# Tuning a nanobody against a conserved Parvibaculaceae protein

The target was a conserved protein from Parvibaculaceae, or possibly one domain of it.

Target sequence: MILPADLPYLRWVLLKLLASQGGGYWAADGSLARGLDAIGFGASMAQVRAGLFWLADVSAAEIKTAGENVSARLTQAGLDVVEGRQLVPGIKKPLHLDLEE

Starting nanobody sequence: QVQLVESGGGSVQAGGSLRLSCAASGRTFSISGMAWFRQAPGKERENVAVIDDSGDWTYYAESVKGRFTISRDNAKNTVYLQMNSLKPEDTAVYYCAAIERGREGSTIGSAKKYWGQGTQVTVSS

In silico complex, binder last:
Amino acid sequence: MILPADLPYLRWVLLKLLASQGGGYWAADGSLARGLDAIGFGASMAQVRAGLFWLADVSAAEIKTAGENVSARLTQAGLDVVEGRQLVPGIKKPLHLDLEE
Amino acid sequence: QVQLVESGGGSVQAGGSLRLSCAASGRTFSISGMAWFRQAPGKERENVAVIDDSGDWTYYAESVKGRFTISRDNAKNTVYLQMNSLKPEDTAVYYCAAIERGREGSTIGSAKKYWGQGTQVTVSS
């Protein structure tokens, strides 16, 4: 489970994972959770979903729901955040992310 | 607690292929991901690819997409990196890493990792 103070970093990592799939691709919340787990972030499914809704609220991601399933897609605004062209309060890049080149 | 043994490195001409292997042993139940990193002379270590414990989720650095493939054989506790269309800039020491599952209260970006000894890959023009 991610600490509340670290939620801005979770939001950024979620955008990074979405960007790695290409801008038009819909990623399932379960796939995003597997990616976070694989890099050791330990986020709960509830935290993943809350992060996605939060990102949609600021237009950094788009959300689609079907029953309990949540999928997300990166927007241009979200891509601008990941690539450093836009700053959004509440989204913060981690200093030491293992996915960076 | 987790031991990693890399193999498969060597020298190859540009355009060639190599396949790296990483055998994991020990207390692997807490490992949620396996990864390949590389370090070229004078550069910081960088991530190349990541695979989750099921094998269903993968990630690749942009510089290797379409050329490298990470895979795993869970019966053998072994992760592979198939490297095709090799370029001189791929020259580096390649490290296998096992990524420990995050626990409550863990700081983001500081996941505990276990490292192999590294295997040299050299790509000549």

The site combined helical residues of the target, including D6, Y9, S20, R34 and D37 to I39, with loops at G40 to F41 and P94 to E100. Numbering runs sequentially along each chain rather than following an antibody scheme.

All structures and binding effects here were computed, not measured, and would need confirming by experiment. Each trial introduced swaps into the best binder so far, called the reference.

## Trial 1

Against the reference, Y59->M + G105->R was predicted to give a poorer binder. In CDR2, methionine still rested on target S20 and L99 but lost the tyrosine's hydrogen bond to the L99 backbone, a plausible cost. In CDR3, arginine only grazed target M1. Binder F37 and W57 also lost their packing with target D98 and R34, respectively.

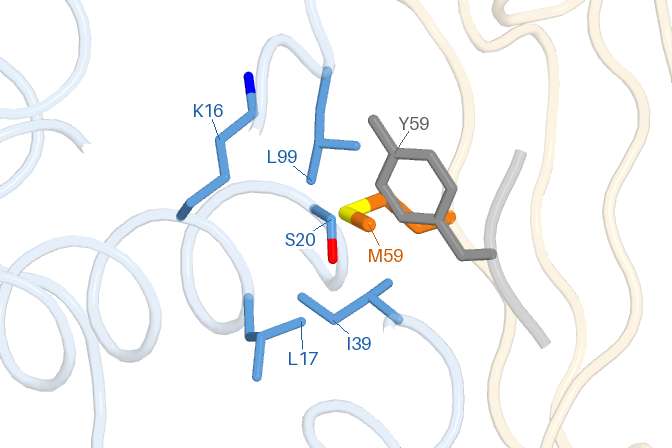
Binder Y59->M, with the old side chain gray and the new one orange, beside target S20, I39 and L99 in blue. Each close-up shows one of several predicted models, with close polar atoms joined by dashes; some don't hold up in repeat predictions, and the text doesn't count them.

## Trial 2

For E100->D + E104->P, the computed verdict was greatly weakened binding. In the reference CDR3, E100 had skimmed target G40 and E104 had leaned on target M1. The variant could not be placed reliably, so its contacts were unknown. Proline restricts the backbone and may have distorted the loop.

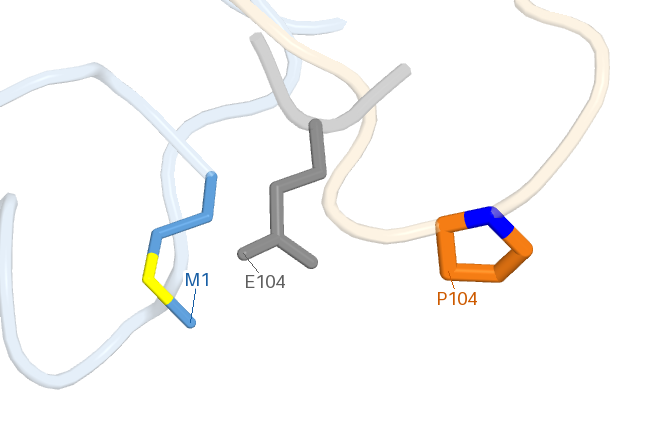
Binder E104->P near target M1, with the variant laid onto the reference pose.

## Trial 3

By prediction, R101->Q + I108->L probably left the binder holding the target less tightly. Neutral glutamine gave up the salt bridge from CDR3 to target D37. Leucine kept the isoleucine's packing with target Y9, F41 and P94, but not with I2 or D6. The missing charge pair was a likely cause, although neither swap was tested alone.

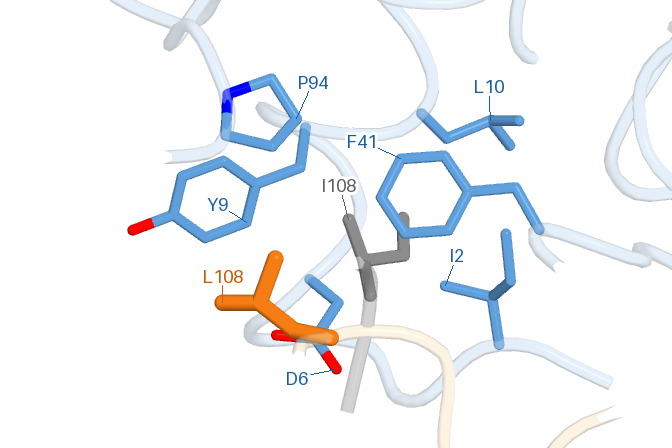
Binder I108->L among target I2, D6, Y9, F41 and P94.

## Trial 4

The modelled effect of V50->A + S54->N on binding was a large reduction. Both CDR2 residues had made only light contact, V50 with target A38, I39 and L99, and S54 with target R34. No dependable complex emerged. Such faint contacts did not explain the loss, though valine may have supported the binder's own structure.

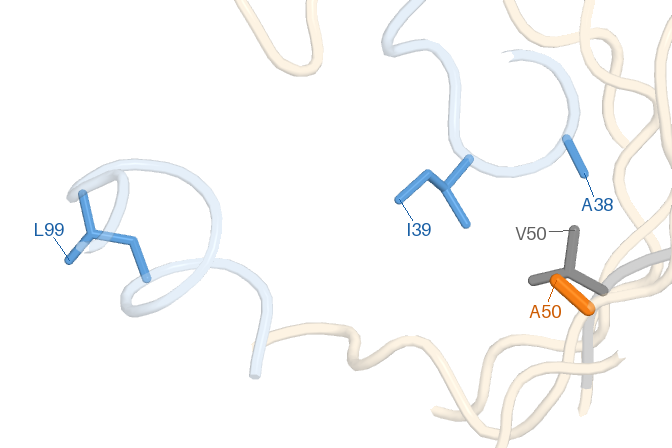
Binder V50->A opposite target A38, I39 and L99.

## Trial 5

In the I99->V + E100->L variant, predicted recognition of the target was poorer than in the reference. Binder I99, early in CDR3, had lain against target A38 and I39, whereas the shorter valine kept only A38. Leucine lost the glutamate's slight contact with target G40. Reduced cover of a hydrophobic patch may have contributed.

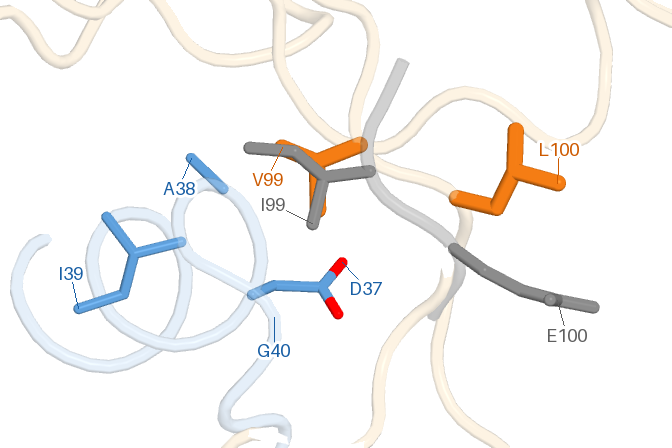
Binder I99->V + E100->L beside target D37, A38, I39 and G40.

## Trial 6

Introducing G105->W + K113->H led to looser predicted binding. Where glycine had hardly reached the target, tryptophan nestled among target residues including Y9, L10, V13 and F41, and hydrogen-bonded to the backbone of F41 and G42. Later in CDR3, histidine stayed against target D98 but lacked the lysine's salt bridge. The added packing apparently could not offset that loss, or carried a cost of its own.

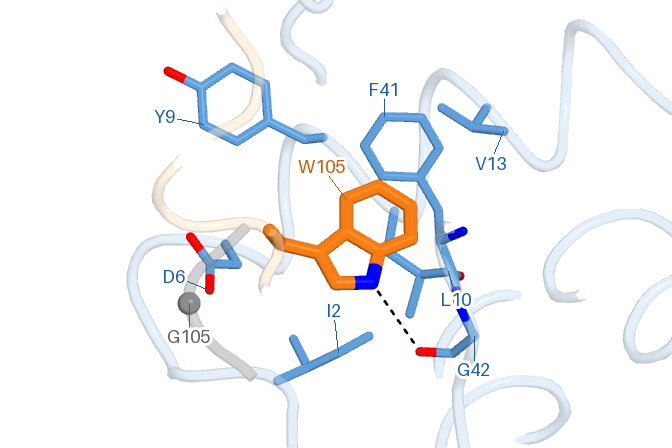
Binder G105->W among target Y9, L10, V13, F41 and G42, with the old binder laid onto the new pose.

## Trial 7

Compared with the reference, V50->Q + D56->P was predicted to make a far poorer binder. Binder V50 had brushed target A38, I39 and L99, and D56 had brushed target R34, but the variant had no trustworthy placement. A polar amide may have suited the hydrophobic patch badly, or proline may have bent CDR2.

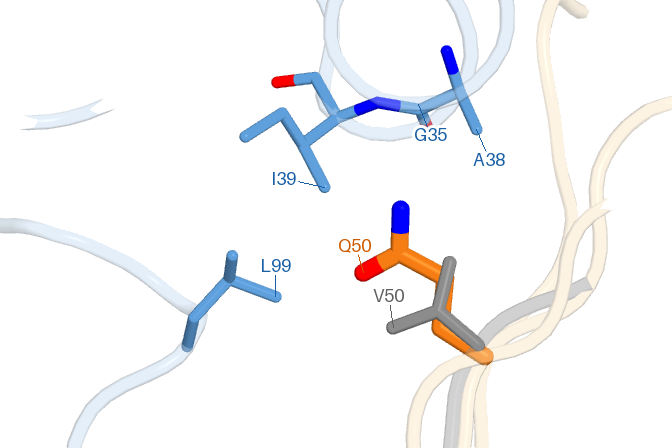
Binder V50->Q near target A38, I39 and L99, with the variant overlaid on the reference pose.

## Trial 8

The computed verdict on I108->V + G109->L was essentially unchanged binding, and the starting design remained the reference. Valine surrendered the isoleucine's broad packing and merely grazed target F41 and L97. Leucine, replacing a glycine with little contact, settled against target Y9. Either these CDR3 changes offset each other, or the isoleucine had contributed less than its contacts suggested.

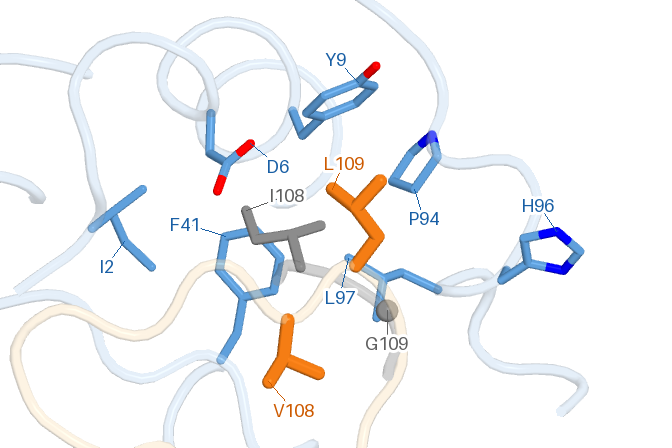
Binder I108->V + G109->L near target Y9, F41, P94 and L97.

## Trial 9

D52->I + I99->Y was expected to leave the binder attached far less tightly. In CDR2, D52 had sat at the edge of target R34 and A38, while binder I99 had covered target A38 and I39. Without a reliable complex, the explanation was tentative: tyrosine may have crowded that patch, while isoleucine removed a negative charge near the target's arginine.

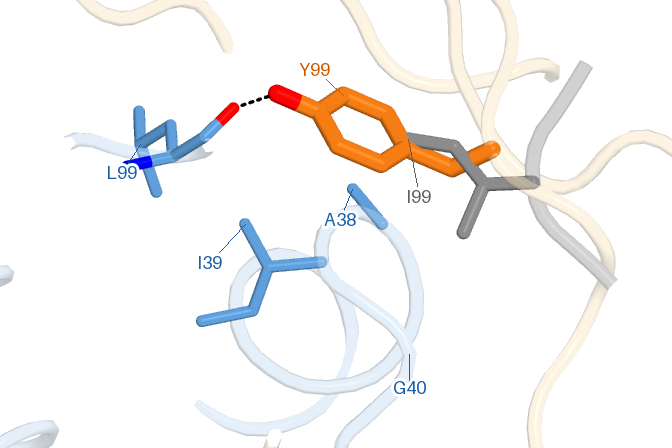
Binder I99->Y beside target A38, I39, G40 and L99.

## Trial 10

The predicted effect of S32->G + I108->G was an improvement, and this variant became the reference. In CDR1, glycine gave up the serine's packing and hydrogen bond with target D37. In CDR3, the isoleucine's packing gave way to faint contacts with target Y9 and P94 to H96. Binder S54 gained a hydrogen bond to target R34, while binder A111 eased off target G40. These changes, mostly losses, did not readily explain the gain, though smaller residues may have let the loops settle better.

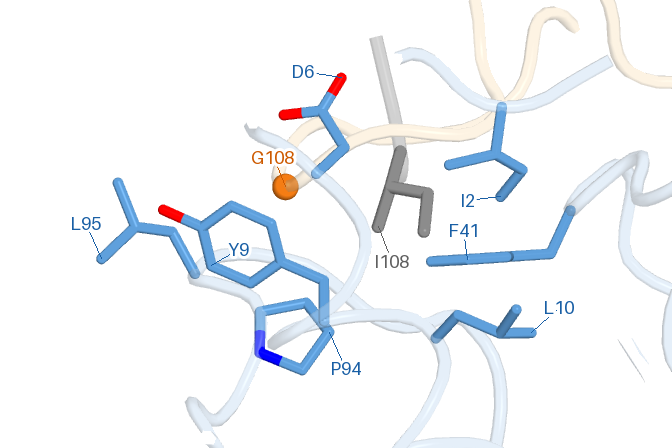
Binder I108->G near target D6, Y9, F41, P94 and L95.

## Trial 11

In the D56->L + Y59->T variant, modelled recognition was far poorer than in the reference. Leucine, like aspartate, scarcely met target R34. Threonine lost the tyrosine's packing against target S20, L99 and E100, and binder K65 lost its hydrogen bond to the target S20 backbone. Although binder A111 returned to target G40, the pattern suggested that the aromatic ring's reach mattered.

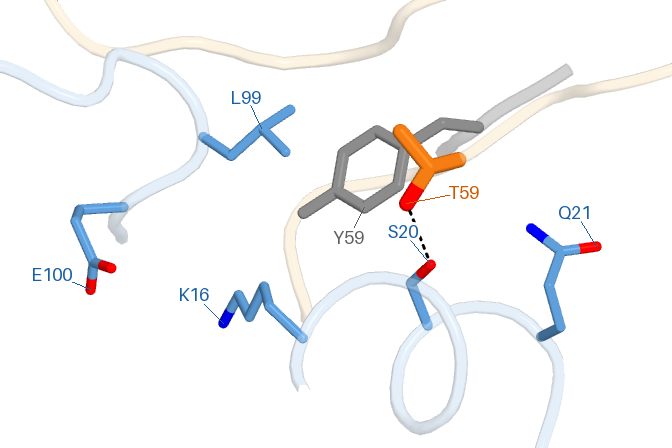
Binder Y59->T facing target S20, Q21, L99 and E100.

## Trial 12

With G32->D + V50->Y introduced, predicted binding became much looser. No credible arrangement of the pair was found. Binder G32 had lain near target D37, so aspartate may have brought like charges together. Tyrosine may also have been too large for the valine's place beside target A38, I39 and L99.

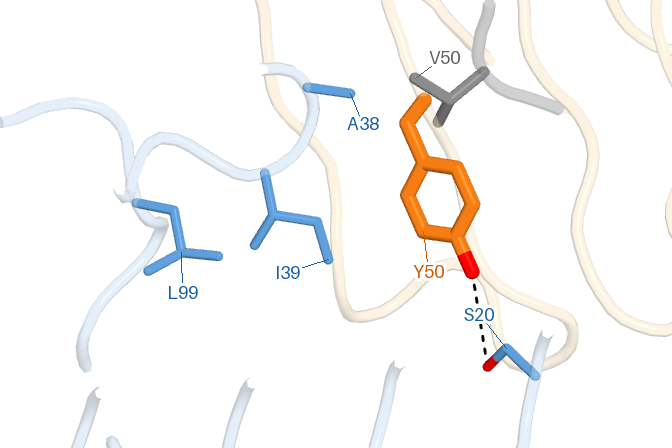
Binder V50->Y beside target S20, A38, I39 and L99.

## Trial 13

Against the reference, G32->T + A111->K was predicted to yield a much poorer binder. Binder G32 had lightly met target D37 and A38, as had A111, in CDR3, target I39, G40 and D98. The variant's position was uncertain. Both swaps added bulk close to the target, so crowding was one possible cause.

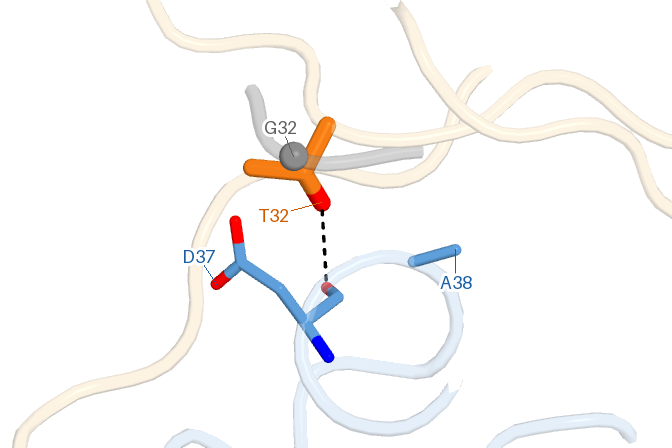
Binder G32->T next to target D37 and A38.

## Trial 14

For T107->G + G108->N, binding was computed to be about the same, and the reference was kept. Glycine lost the threonine's packing against target D6, while asparagine added packing against target Y9. Binder E46 also came near the like-charged target E100. This stretch of CDR3 seemed able to trade contacts with little net effect.

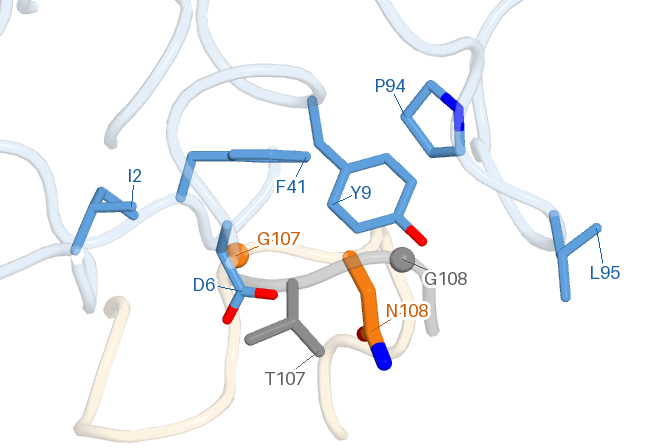
Binder T107->G + G108->N near target D6, Y9, F41 and P94.

## Trial 15

G109->N + K113->N probably left the binder gripping far less tightly, according to the prediction. Binder N109 went beyond the glycine's light touch on target H96, packing with Y9 and L95 and hydrogen-bonding to the L95 backbone. Binder G33 gained a backbone hydrogen bond with target A38. However, binder N113 lost both the packing and the salt bridge with target D98. As in trial 6, new contacts apparently failed to replace the lysine.

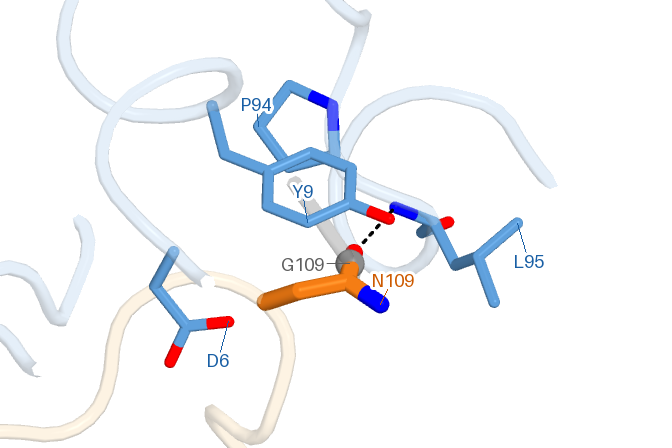
Binder G109->N beside target Y9, P94 and L95, with the old binder overlaid on the new pose.

## Trial 16

Judged against the reference, the computed effect of S54->W + E100->Y was a reduction in binding. Tryptophan replaced the serine's hydrogen bond to target R34 with packing, while tyrosine stayed marginal near target G40. Gains elsewhere included a salt bridge from binder D56 to target R34, but binder K65 lost its hydrogen bond to target S20. These mixed changes pointed to no single cause.

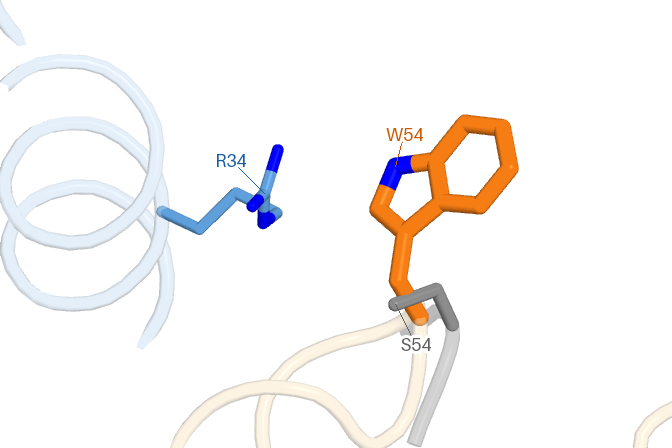
Binder S54->W beside target R34.

## Trial 17

In the S106->G + G108->I variant, recognition was predicted to fall below that of the reference. Glycine brushed target D6, where serine had made no lasting contact. The restored isoleucine again lay against target D6, Y9, F41 and P94, and binder Y59 regained its hydrogen bond to target L99. Together with trial 10, this hinted that isoleucine here carried a cost despite its contacts, though it was never changed alone.

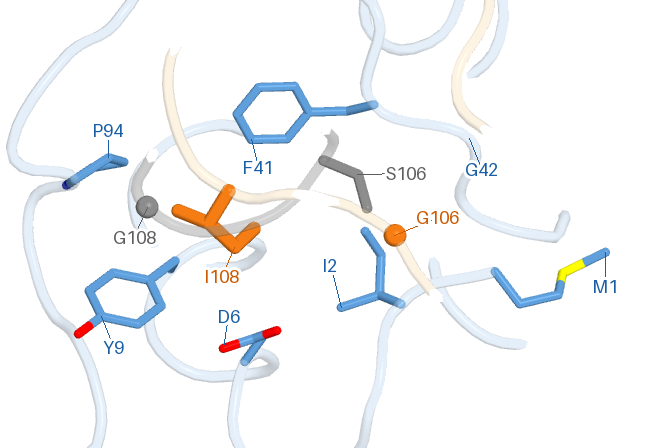
Binder S106->G + G108->I among target D6, Y9, F41 and P94.

## Trial 18

Introducing V50->I + D56->E gave tighter predicted binding, and both CDR2 swaps entered the reference. Isoleucine kept the valine's light contacts with target A38, I39 and L99 and just reached D98. Glutamate packed against target R34 and formed a salt bridge, where aspartate had only grazed it. Its extra methylene plausibly brought the charge within better reach.

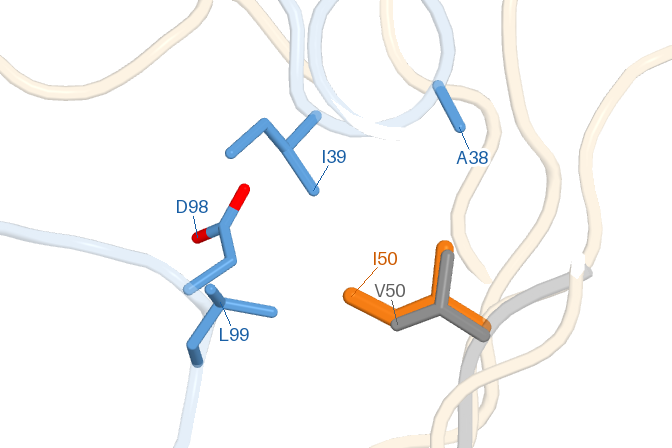
Binder V50->I opposite target A38, I39, D98 and L99.

## Trial 19

Against the reference, R103->Y + G105->P was predicted to make a far better binder, and both CDR3 swaps were kept. Arginine had made no stable contact. Tyrosine lay against target G40, F41 and L97, hydrogen-bonded to the H96 backbone, and paired its own backbone with that of G40. Proline turned the glycine's glancing contact into packing with target D6, Y9, F41 and P94, a surface once covered by binder I108.

Binder G102 also gained a backbone hydrogen bond with target G40, and binder S106 engaged target A5 and D6. Proline may have stiffened the loop in a shape that tyrosine anchored, but their contributions were not separated.

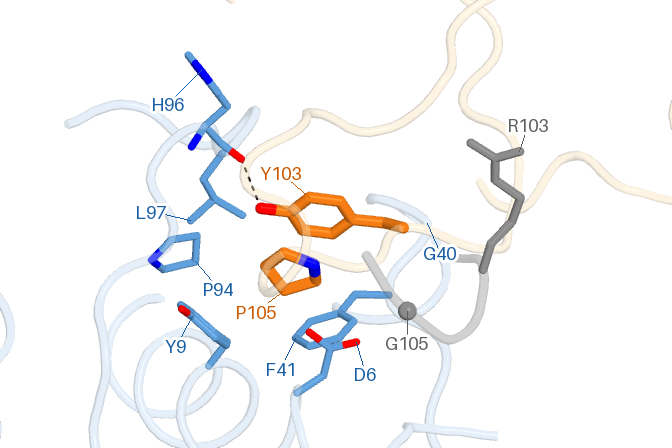
Binder R103->Y + G105->P among target Y9, G40, F41, P94 and H96, with the old binder laid onto the new pose.

## The final design and what the target favored

The best design carried S32->G + V50->I + D56->E + R103->Y + G105->P + I108->G. It was predicted to bind far better than the start, with a confidently modelled interface.

Final sequence: QVQLVESGGGSVQAGGSLRLSCAASGRTFSIGGMAWFRQAPGKERENVAIIDDSGEWTYYAESVKGRFTISRDNAKNTVYLQMNSLKPEDTAVYYCAAIERGYEPSTGGSAKKYWGQGTQVTVSS

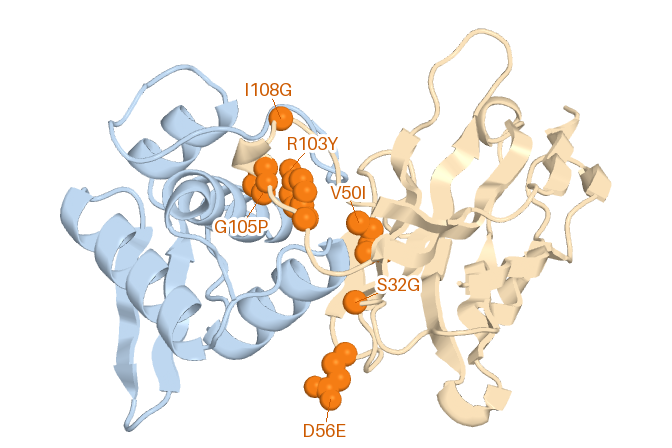
The whole final complex, with the target pale blue, the binder pale orange and the side chains that differ from the start as orange spheres.

The predictions favored matched charges: binder K113 against target D98, binder R101 against target D37, and acidic binder D52 and E56, supported by polar S54, around target R34. They also favored aromatic side chains in CDR2, with W57 on target L17 and A38 and Y59 on target S20 and L99. Medium-sized, branched hydrophobic residues suited binder positions 50 and 99, near target I39. In CDR3, the preferred combination set Y103 and P105 over the target surface around Y9, F41 and P94, with backbone hydrogen bonds to target G40. Glycine was favored at binder position 32 and was sufficient at 108.

Because swaps came in pairs, the warnings about single positions remained inferences. The predictions argued against removing the binder's positive charges at 101 or 113, replacing Y59, enlarging G32, resizing I99, putting proline at 56 or 104, or making position 50 tiny, polar or aromatic. Extra contacts were not enough on their own, and the favored designs added them while keeping the existing salt bridges intact.